Biochemist: The target is a CBS domain-containing protein from Gammaproteobacteria. What chemical problem does this site pose?

Structural biologist: It mixes hydrophobic helix surfaces with acidic and basic side chains, and has a strand region alongside. A binder must cover the greasy parts while accommodating the charges around them.

Biochemist: The target sequence is: MRPVTAVPESKRLNVLLREFRQNRNHMAIVIDEYGGIAGLITIEDVLEEIVGEIEDETDVEEGQLIRPVNDSSFLVEALTPIEDFNAFFGTRFSDEEFDTIGGLVINAFGQLPTRNQSIRLDQFQFKVVHADERRLTRLRVTTGAADASN

The starting design, a 91-residue minibinder, is: SPPPPSKRDIRIAREYLLGFIEIFREVYKYGTDLEEEFRRHYRRALRESHPAYHDDYRRILRHFLEYMRTKSLDAAIDIIEAFIDFKDKLQ

Predicted starting complex, target first:
């Protein structure tokens, strides 16, 4: 078993990464201001923190509601009209009860979801990228098939 | 020389950065071979982003390819540091 690196909660991410490199560890114990163990932090936790900081700073330019992340994965604003989602992905989700893809997804969850929750609808996986206390704002949509556009 | 990046240029760059991070997370977590997908994302980033960010994208690609070759902790930390440096530039 490798020795576990211990770091204070306030340690900056770049300093933490330097310590991971020096100690050849993929994790560290987080220590609170009283010297007690507050938790563990891993490389994946660092990545999640970076993503959260970028998402907190990102404003969506109106009119660009569906953005490719890669060939099979897209960032989709929850306020995207279902009609626009259907046109982009070649789907036929009903817009009779809800105007937006976010509303449809919240209904599928049965409640307002939190970040990193996911649900499958047809061939698509919808992962919550951002939701605040009142609303879902951004989704990551993953499909096994390329869209039919172009 | 080109004009400095606009607010819109910064938003586009943040979205491309998110895309690079999400591909790397999947590769790191599951070992999925997404090298060609990363390269396509890189090519799109070069076409669609302000030229001021091209060196940042090149650094990200270089470290990703090194990670794909080695799967080393050093290479993983190198790409994550590139993500942080670029994120900080986009503040």
């Amino acid at each position: 078993m490798r020795p576990v690196t211990a770091v204070p909660e306030s340690k900056r991410l770049n300093v933490l990464l330097r310590e991971f490199r020096q100690n050849r560890n993929h994790m560290a114990i987080v220590i609170d201001e009283y010297g007690g163990i507050a938790g563990l932090i891993t490389i994946e936790d660092v990545l999640e923190e970076i993503v959260g900081e970028i998402e907190d700073e990102t404003d969506v330019e109106e009119g660009q509601l569906i953005r490719p992340v890669n060939d099979s994965s897209f960032l989709v604003e929850a306020l995207t009209p279902i009609e626009d989602f259907n046109a982009f992905f070649g789907t036929r989700f009903s817009d009779e009860e809800f105007d937006t893809i976010g509303g449809l997804v919240i209904n599928a969850f049965g409640q307002l979801p939190t970040r990193n929750q996911s649900i499958r609808l047809d061939q698509f996986q919808f992962k919550v990228v951002h939701a605040d206390e009142r609303r879902l704002t951004r989704l990551r949509v993953t499909t096994g098939a390329a869209d039919a556009s172009n | 020389s080109p004009p400095p990046p606009s607010k819109r240029d910064i938003r586009i760059a943040r979205e491309y950065l998110l895309g690079f991070i999400e591909i790397f997370r999947e590769v790191y977590k599951y070992g999925t071979d997404l090298e060609e997908e990363f390269r396509r994302h890189y090519r799109r980033a070069l076409r669609e982003s302000h030229p001021a960010y091209h060196d940042d994208y090149r650094r990200i690609l270089r470290h990703f390819l090194e990670y794909m070759r080695t799967k080393s902790l050093d290479a993983a930390i190198d790409i994550i540091e590139a993500f942080i440096d670029f994120k900080d530039k986009l503040q």

How does it sit?

Structural biologist: Binder helices 1 and 4 cover target L17, I43, L47, I50, V51 and I54, while helix 2 reaches target D71. These structures and binding effects, however plausible, are computed predictions, not measurements.

Biochemist: Should I expect F83I, in binder helix 4, to boost binding?

Structural biologist: No, expect no change. Phenylalanine rests against target L47, whereas the smaller isoleucine only grazes target I50. The ring seems dispensable, but with no gain, the starting design stays.

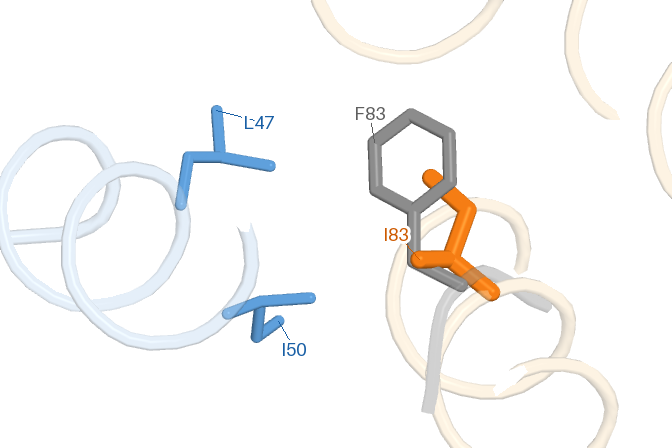
F83I beside target L47 and I50, with the old side chain gray, the new one orange and target residues blue. These views use one predicted model apiece and draw its polar contacts as dashes; a bond that most other predictions lack is treated as absent in the text.

Biochemist: Evaluate E22L with R25K, both in helix 1: better, worse or equivalent?

Structural biologist: A better binder, by prediction. Position 22 trades a salt bridge with target R140 for nonpolar contact with R140 and V51. Lysine 25 keeps the arginine's contact with target L47 and its bridge to E48. Extending the hydrophobic surface plausibly helps, though neither mutation is tested alone. This becomes the best design so far.

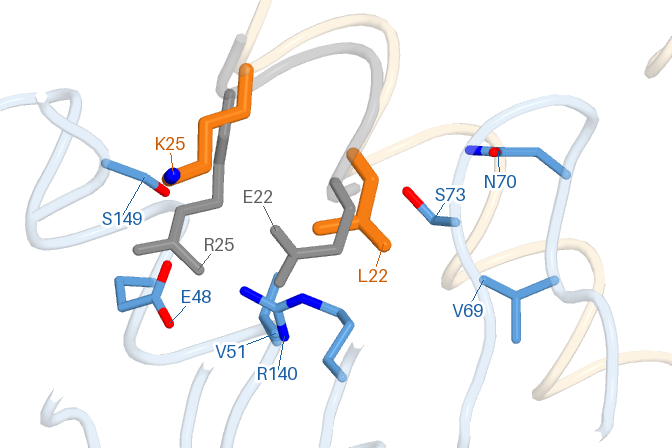
E22L and R25K near target E48, V51 and R140.

Biochemist: If we swap in R14K in helix 1 and R40E in helix 2, does the binder hold on any differently?

Structural biologist: Yes, it is predicted to lose some hold. Lysine 14 still pairs with target E57, though less snugly than arginine. Position 40 loses its bridge to target D71, and an acid would tend to repel that aspartate. That is my main suspect, and we keep neither.

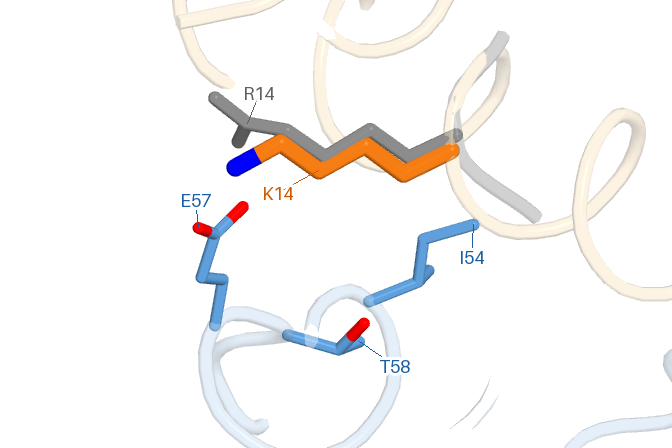
R14K near target I54, E57 and T58.

Biochemist: Suppose D74T were present in helix 4. Would this be a poorer binder?

Structural biologist: No, it should be about as good. Aspartate bridges target R21 and R24, while threonine just brushes R21. Perhaps target R21 is adequately served by binder D78 and E81. Aspartate stays.

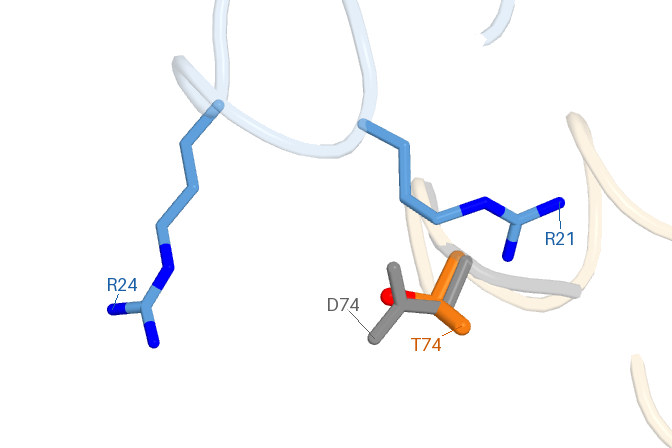
D74T with target R21 and R24.

Biochemist: Does the variant with Y30F in helix 1 and I84M in helix 4 bind less well than the best design so far?

Structural biologist: No, just as well in the prediction. Either ring at 30 only skims the target's C-terminal tail. Methionine keeps isoleucine's contact with target I50 and also reaches L13 and N14. The extra reach brings no evident benefit, so neither is retained.

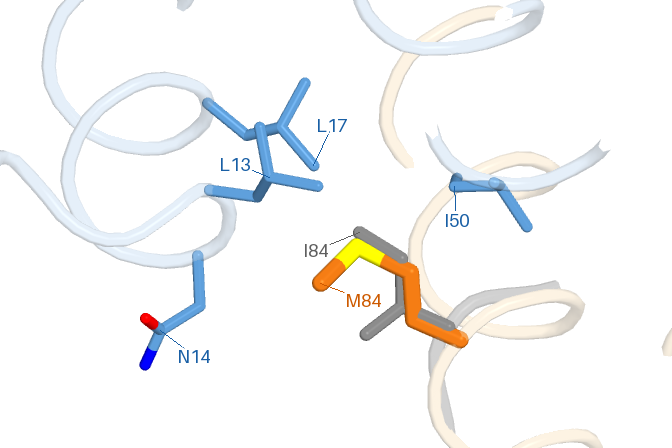
I84M among target L13, N14, L17 and I50.

Biochemist: Should I expect a boost from E37D in helix 2?

Structural biologist: No, expect the same binding. The shorter side chain stops leaning on target D71 but leaves a negative charge near it, so any repulsion presumably persists. We keep glutamate.

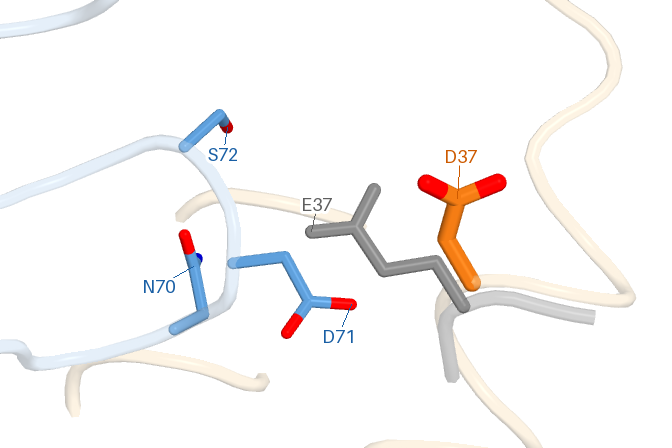
E37D near target N70, D71 and S72.

Biochemist: How would you rate L22D in helix 1 together with K87G in helix 4?

Structural biologist: A worse binder, as modelled. Aspartate 22 bridges target R140 and hydrogen-bonds to N70, but gives up leucine's contact with V51. Glycine 87 loses lysine's contacts with target I50, E53 and I54, including the E53 salt bridge, and may also loosen the helix. Either could be responsible, and both are dropped.

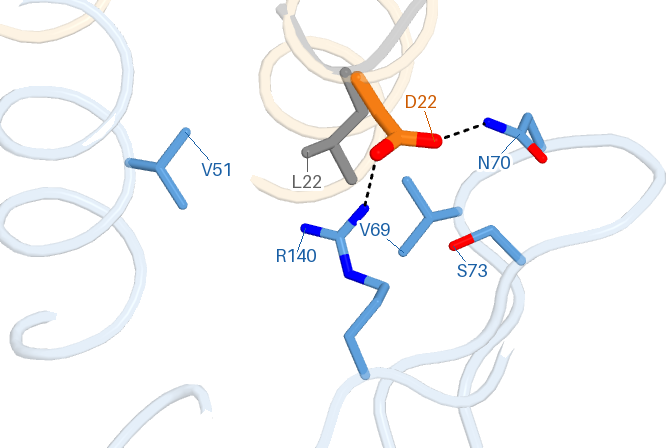
L22D near target V51, N70 and R140.

Biochemist: With E26V in helix 1 and D74L in helix 4, does the grip change?

Structural biologist: Yes, the predicted grip is far weaker. Position 26 loses only a glancing contact with target A146. Leucine 74 lies against target R21, without the bridges to R21 and R24. Threonine lost those harmlessly, so their absence alone cannot explain this. A greasy group may suit those arginines poorly, or valine may disturb helix 1; the binder's bridges from R11 to target E61 and from E15 to target R67 also vanish. We discard the pair.

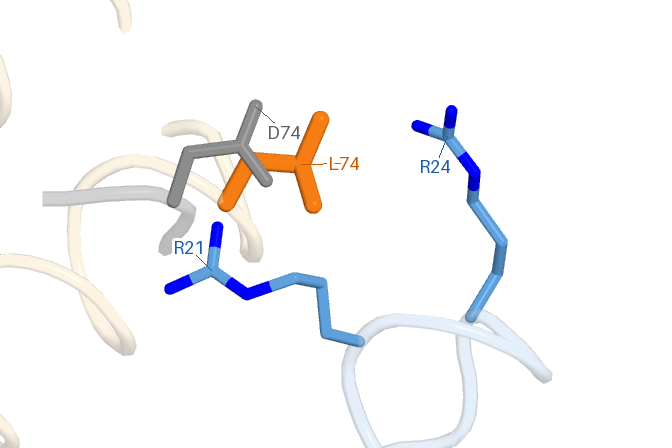
D74L with target R21 and R24.

Biochemist: Suppose we had I21T in helix 1 and R44E in helix 2. Would binding be poorer?

Structural biologist: Yes, the prediction is poorer, and the binder shifts on the target. Threonine still touches target V51, but brings a hydroxyl to a hydrophobic surface. Glutamate 44 forfeits arginine's bridge to target D71. Both are plausible costs, and this candidate is set aside.

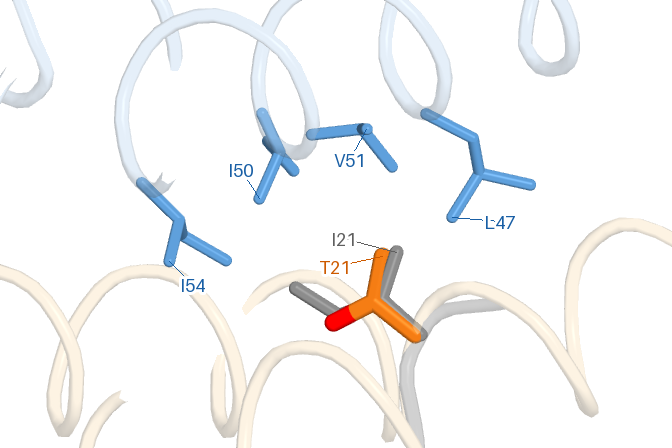
I21T near target L47, I50, V51 and I54, with the old binder overlaid on the new pose.

Biochemist: Does I23F in helix 1, plus D74E in helix 4, bind less well?

Structural biologist: No, it is expected to bind just as well. Phenylalanine meets target N70 as isoleucine does. Glutamate 74 retains the bridge to target R21 but not R24. Both look like conservative exchanges, and the best design so far stands.

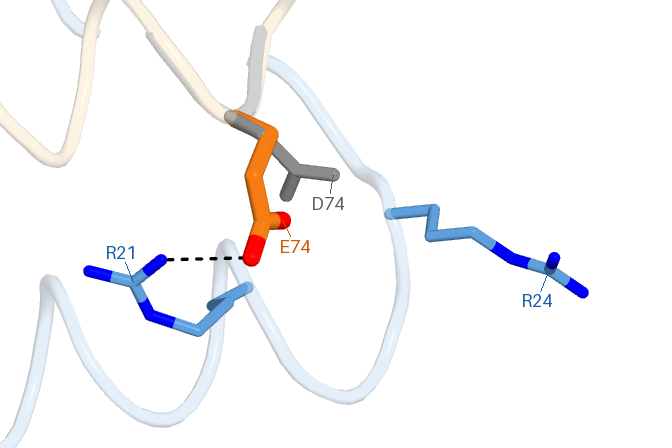
D74E with target R21 and R24.

Biochemist: Should K7R in helix 1 and R40Y in helix 2 strengthen binding?

Structural biologist: No, expect a decline. Position 7 merely exchanges a faint contact with target D59 for one with E61. Tyrosine 40 cannot replace the bridge to target D71, and binder L22 also slips off target V51. Both candidates lacking R40 suggest its charge matters, though each has a second mutation. Neither change is kept.

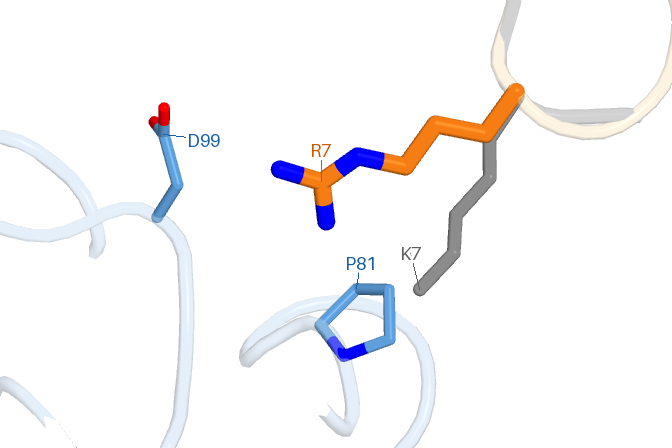
K7R with target P81 and D99, the old binder overlaid on the new pose.

Biochemist: Evaluate I23Q in helix 1 with R44G in helix 2.

Structural biologist: A worse binder, computationally. Glutamine loses isoleucine's contact with target N70, and glycine removes the bridge to target D71 while probably destabilizing its helix. As with R44E, the decline accompanies a lost arginine, without isolating it. I23 and R44 stay.

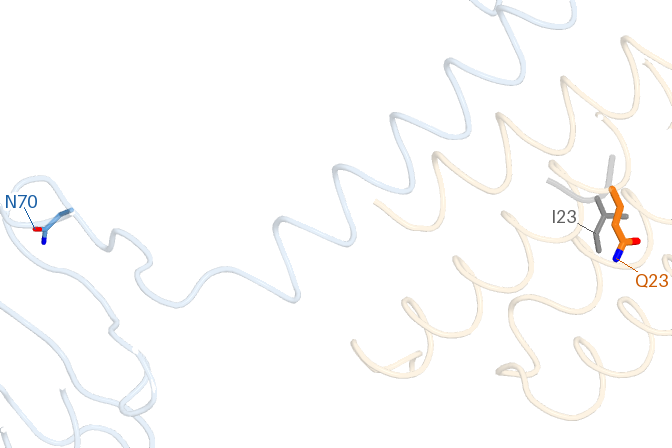
I23Q beside target N70.

Biochemist: If we swap in E81D in helix 4, is the hold any different?

Structural biologist: Not really; the predicted hold is the same. Either acid bridges target R21, perhaps because that long, flexible arginine can adjust. Glutamate remains.

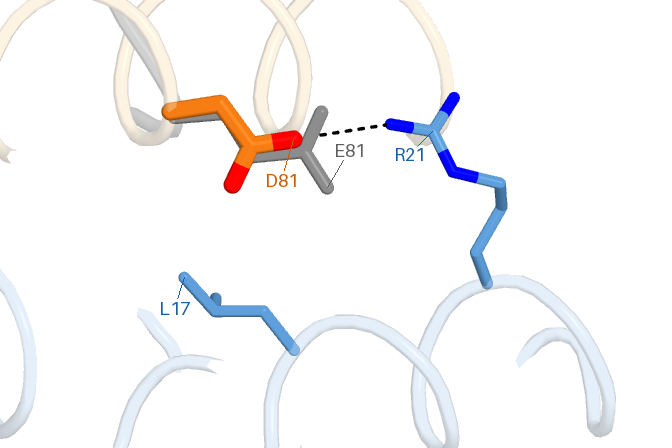
E81D near target L17 and R21.

Biochemist: Suppose E15I were present in helix 1. Would the binder be poorer?

Structural biologist: No, it is predicted to be better. Glutamate forms a salt bridge with R67 on a target strand, while isoleucine nestles against that same residue. Arginine has a hydrocarbon stem, and covering it may be worth more than an ion pair competing with water. This single mutation gives the new best design so far.

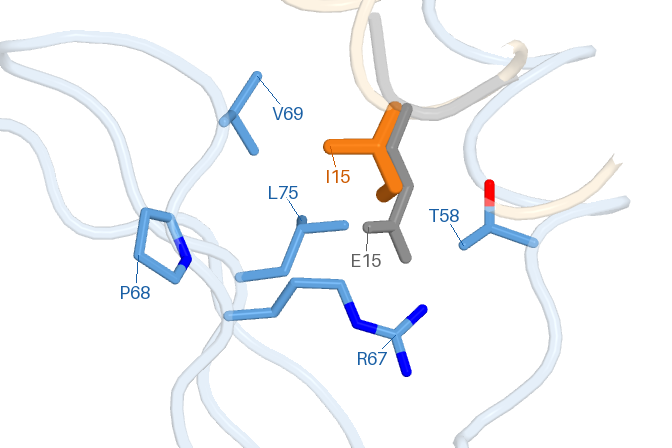
E15I near target R67, P68, V69 and L75.

Biochemist: Does the candidate with I12E and K25L, both in helix 1, bind less well?

Structural biologist: No, it binds better in the model. Isoleucine 12 has no lasting target contact, and glutamate there only brushes target R67. Leucine 25 gives up the bridge to target E48 but lies against both L47 and E48, and removes a positive charge near target K127 and R140. Better packing and less repulsion could explain it, although I12E may contribute. Both are carried forward.

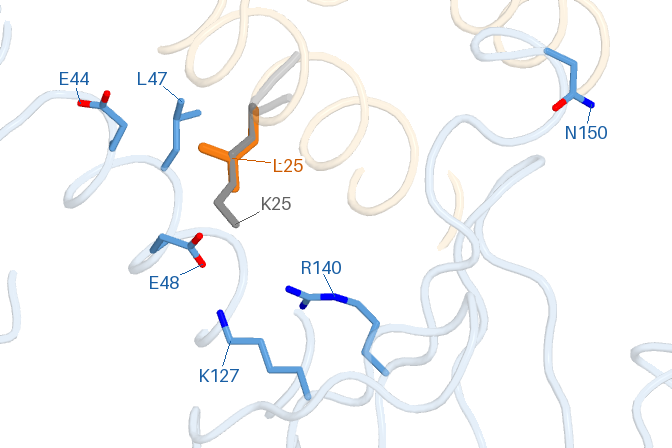
K25L near target L47, E48, K127 and R140.

Biochemist: Should I expect a boost from I15E in helix 1 with D88N in helix 4?

Structural biologist: No, a decline is likely. Glutamate 15 restores the bridge to target R67 in place of isoleucine's nonpolar contact. Neither residue at 88 engages the target consistently. Since E15I helped on its own, reversing it is the likelier cause. Both are rejected.

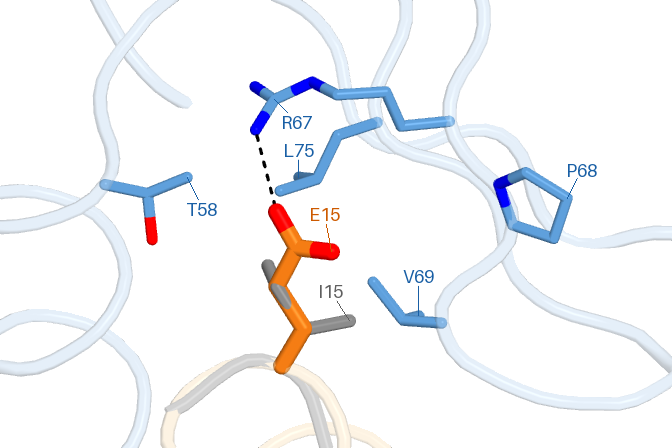
I15E near target R67, P68, V69 and L75.

Biochemist: Which design is best overall?

Structural biologist: The one carrying I12E, E15I, E22L and R25L relative to the start. Its predicted binding is far better, and its interface is modelled with confidence.

Its sequence is: SPPPPSKRDIREARIYLLGFILIFLEVYKYGTDLEEEFRRHYRRALRESHPAYHDDYRRILRHFLEYMRTKSLDAAIDIIEAFIDFKDKLQ

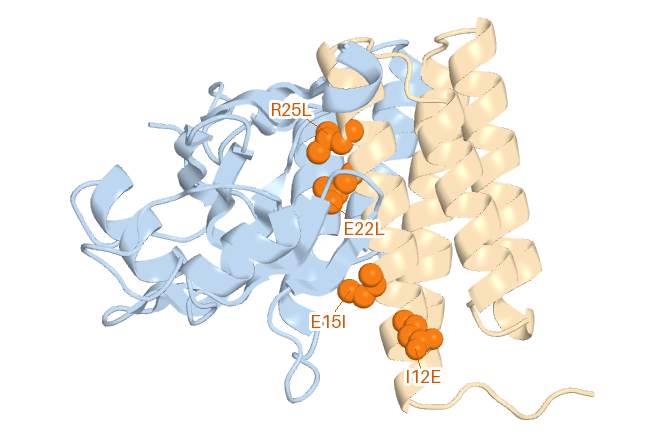
The final complex, with the target pale blue, the binder pale orange and side chains differing from the start as orange spheres.

Biochemist: So what does this target want from a binder?

Structural biologist: The predictions favor a broad hydrophobic face. Binder L17, L18, I21, F24, I77, I80 and I84 cover the target's helices, though most are never varied here. Nonpolar side chains extend that face: isoleucine at 15 against target R67, and leucines at 22 and 25 against target V51 and L47. Only position 15 is established by a lone mutation.

They also favor keeping binder R40 and R44 opposite target D71, and K87 by target E53 and I54, though that evidence comes from paired mutations. Facing target R21, binder position 74 accepts aspartate, glutamate or threonine, and 81 accepts either acid.

Avoid acids or other replacements at binder 40 and 44, glycine at 87, polar residues at 21 and 23, and especially E26V with D74L, remembering that each was tried only in combination. Above all, a charged target residue does not always call for the opposite charge: at binder positions 15, 22 and 25, the designs predicted to bind better exchange salt bridges for nonpolar contact.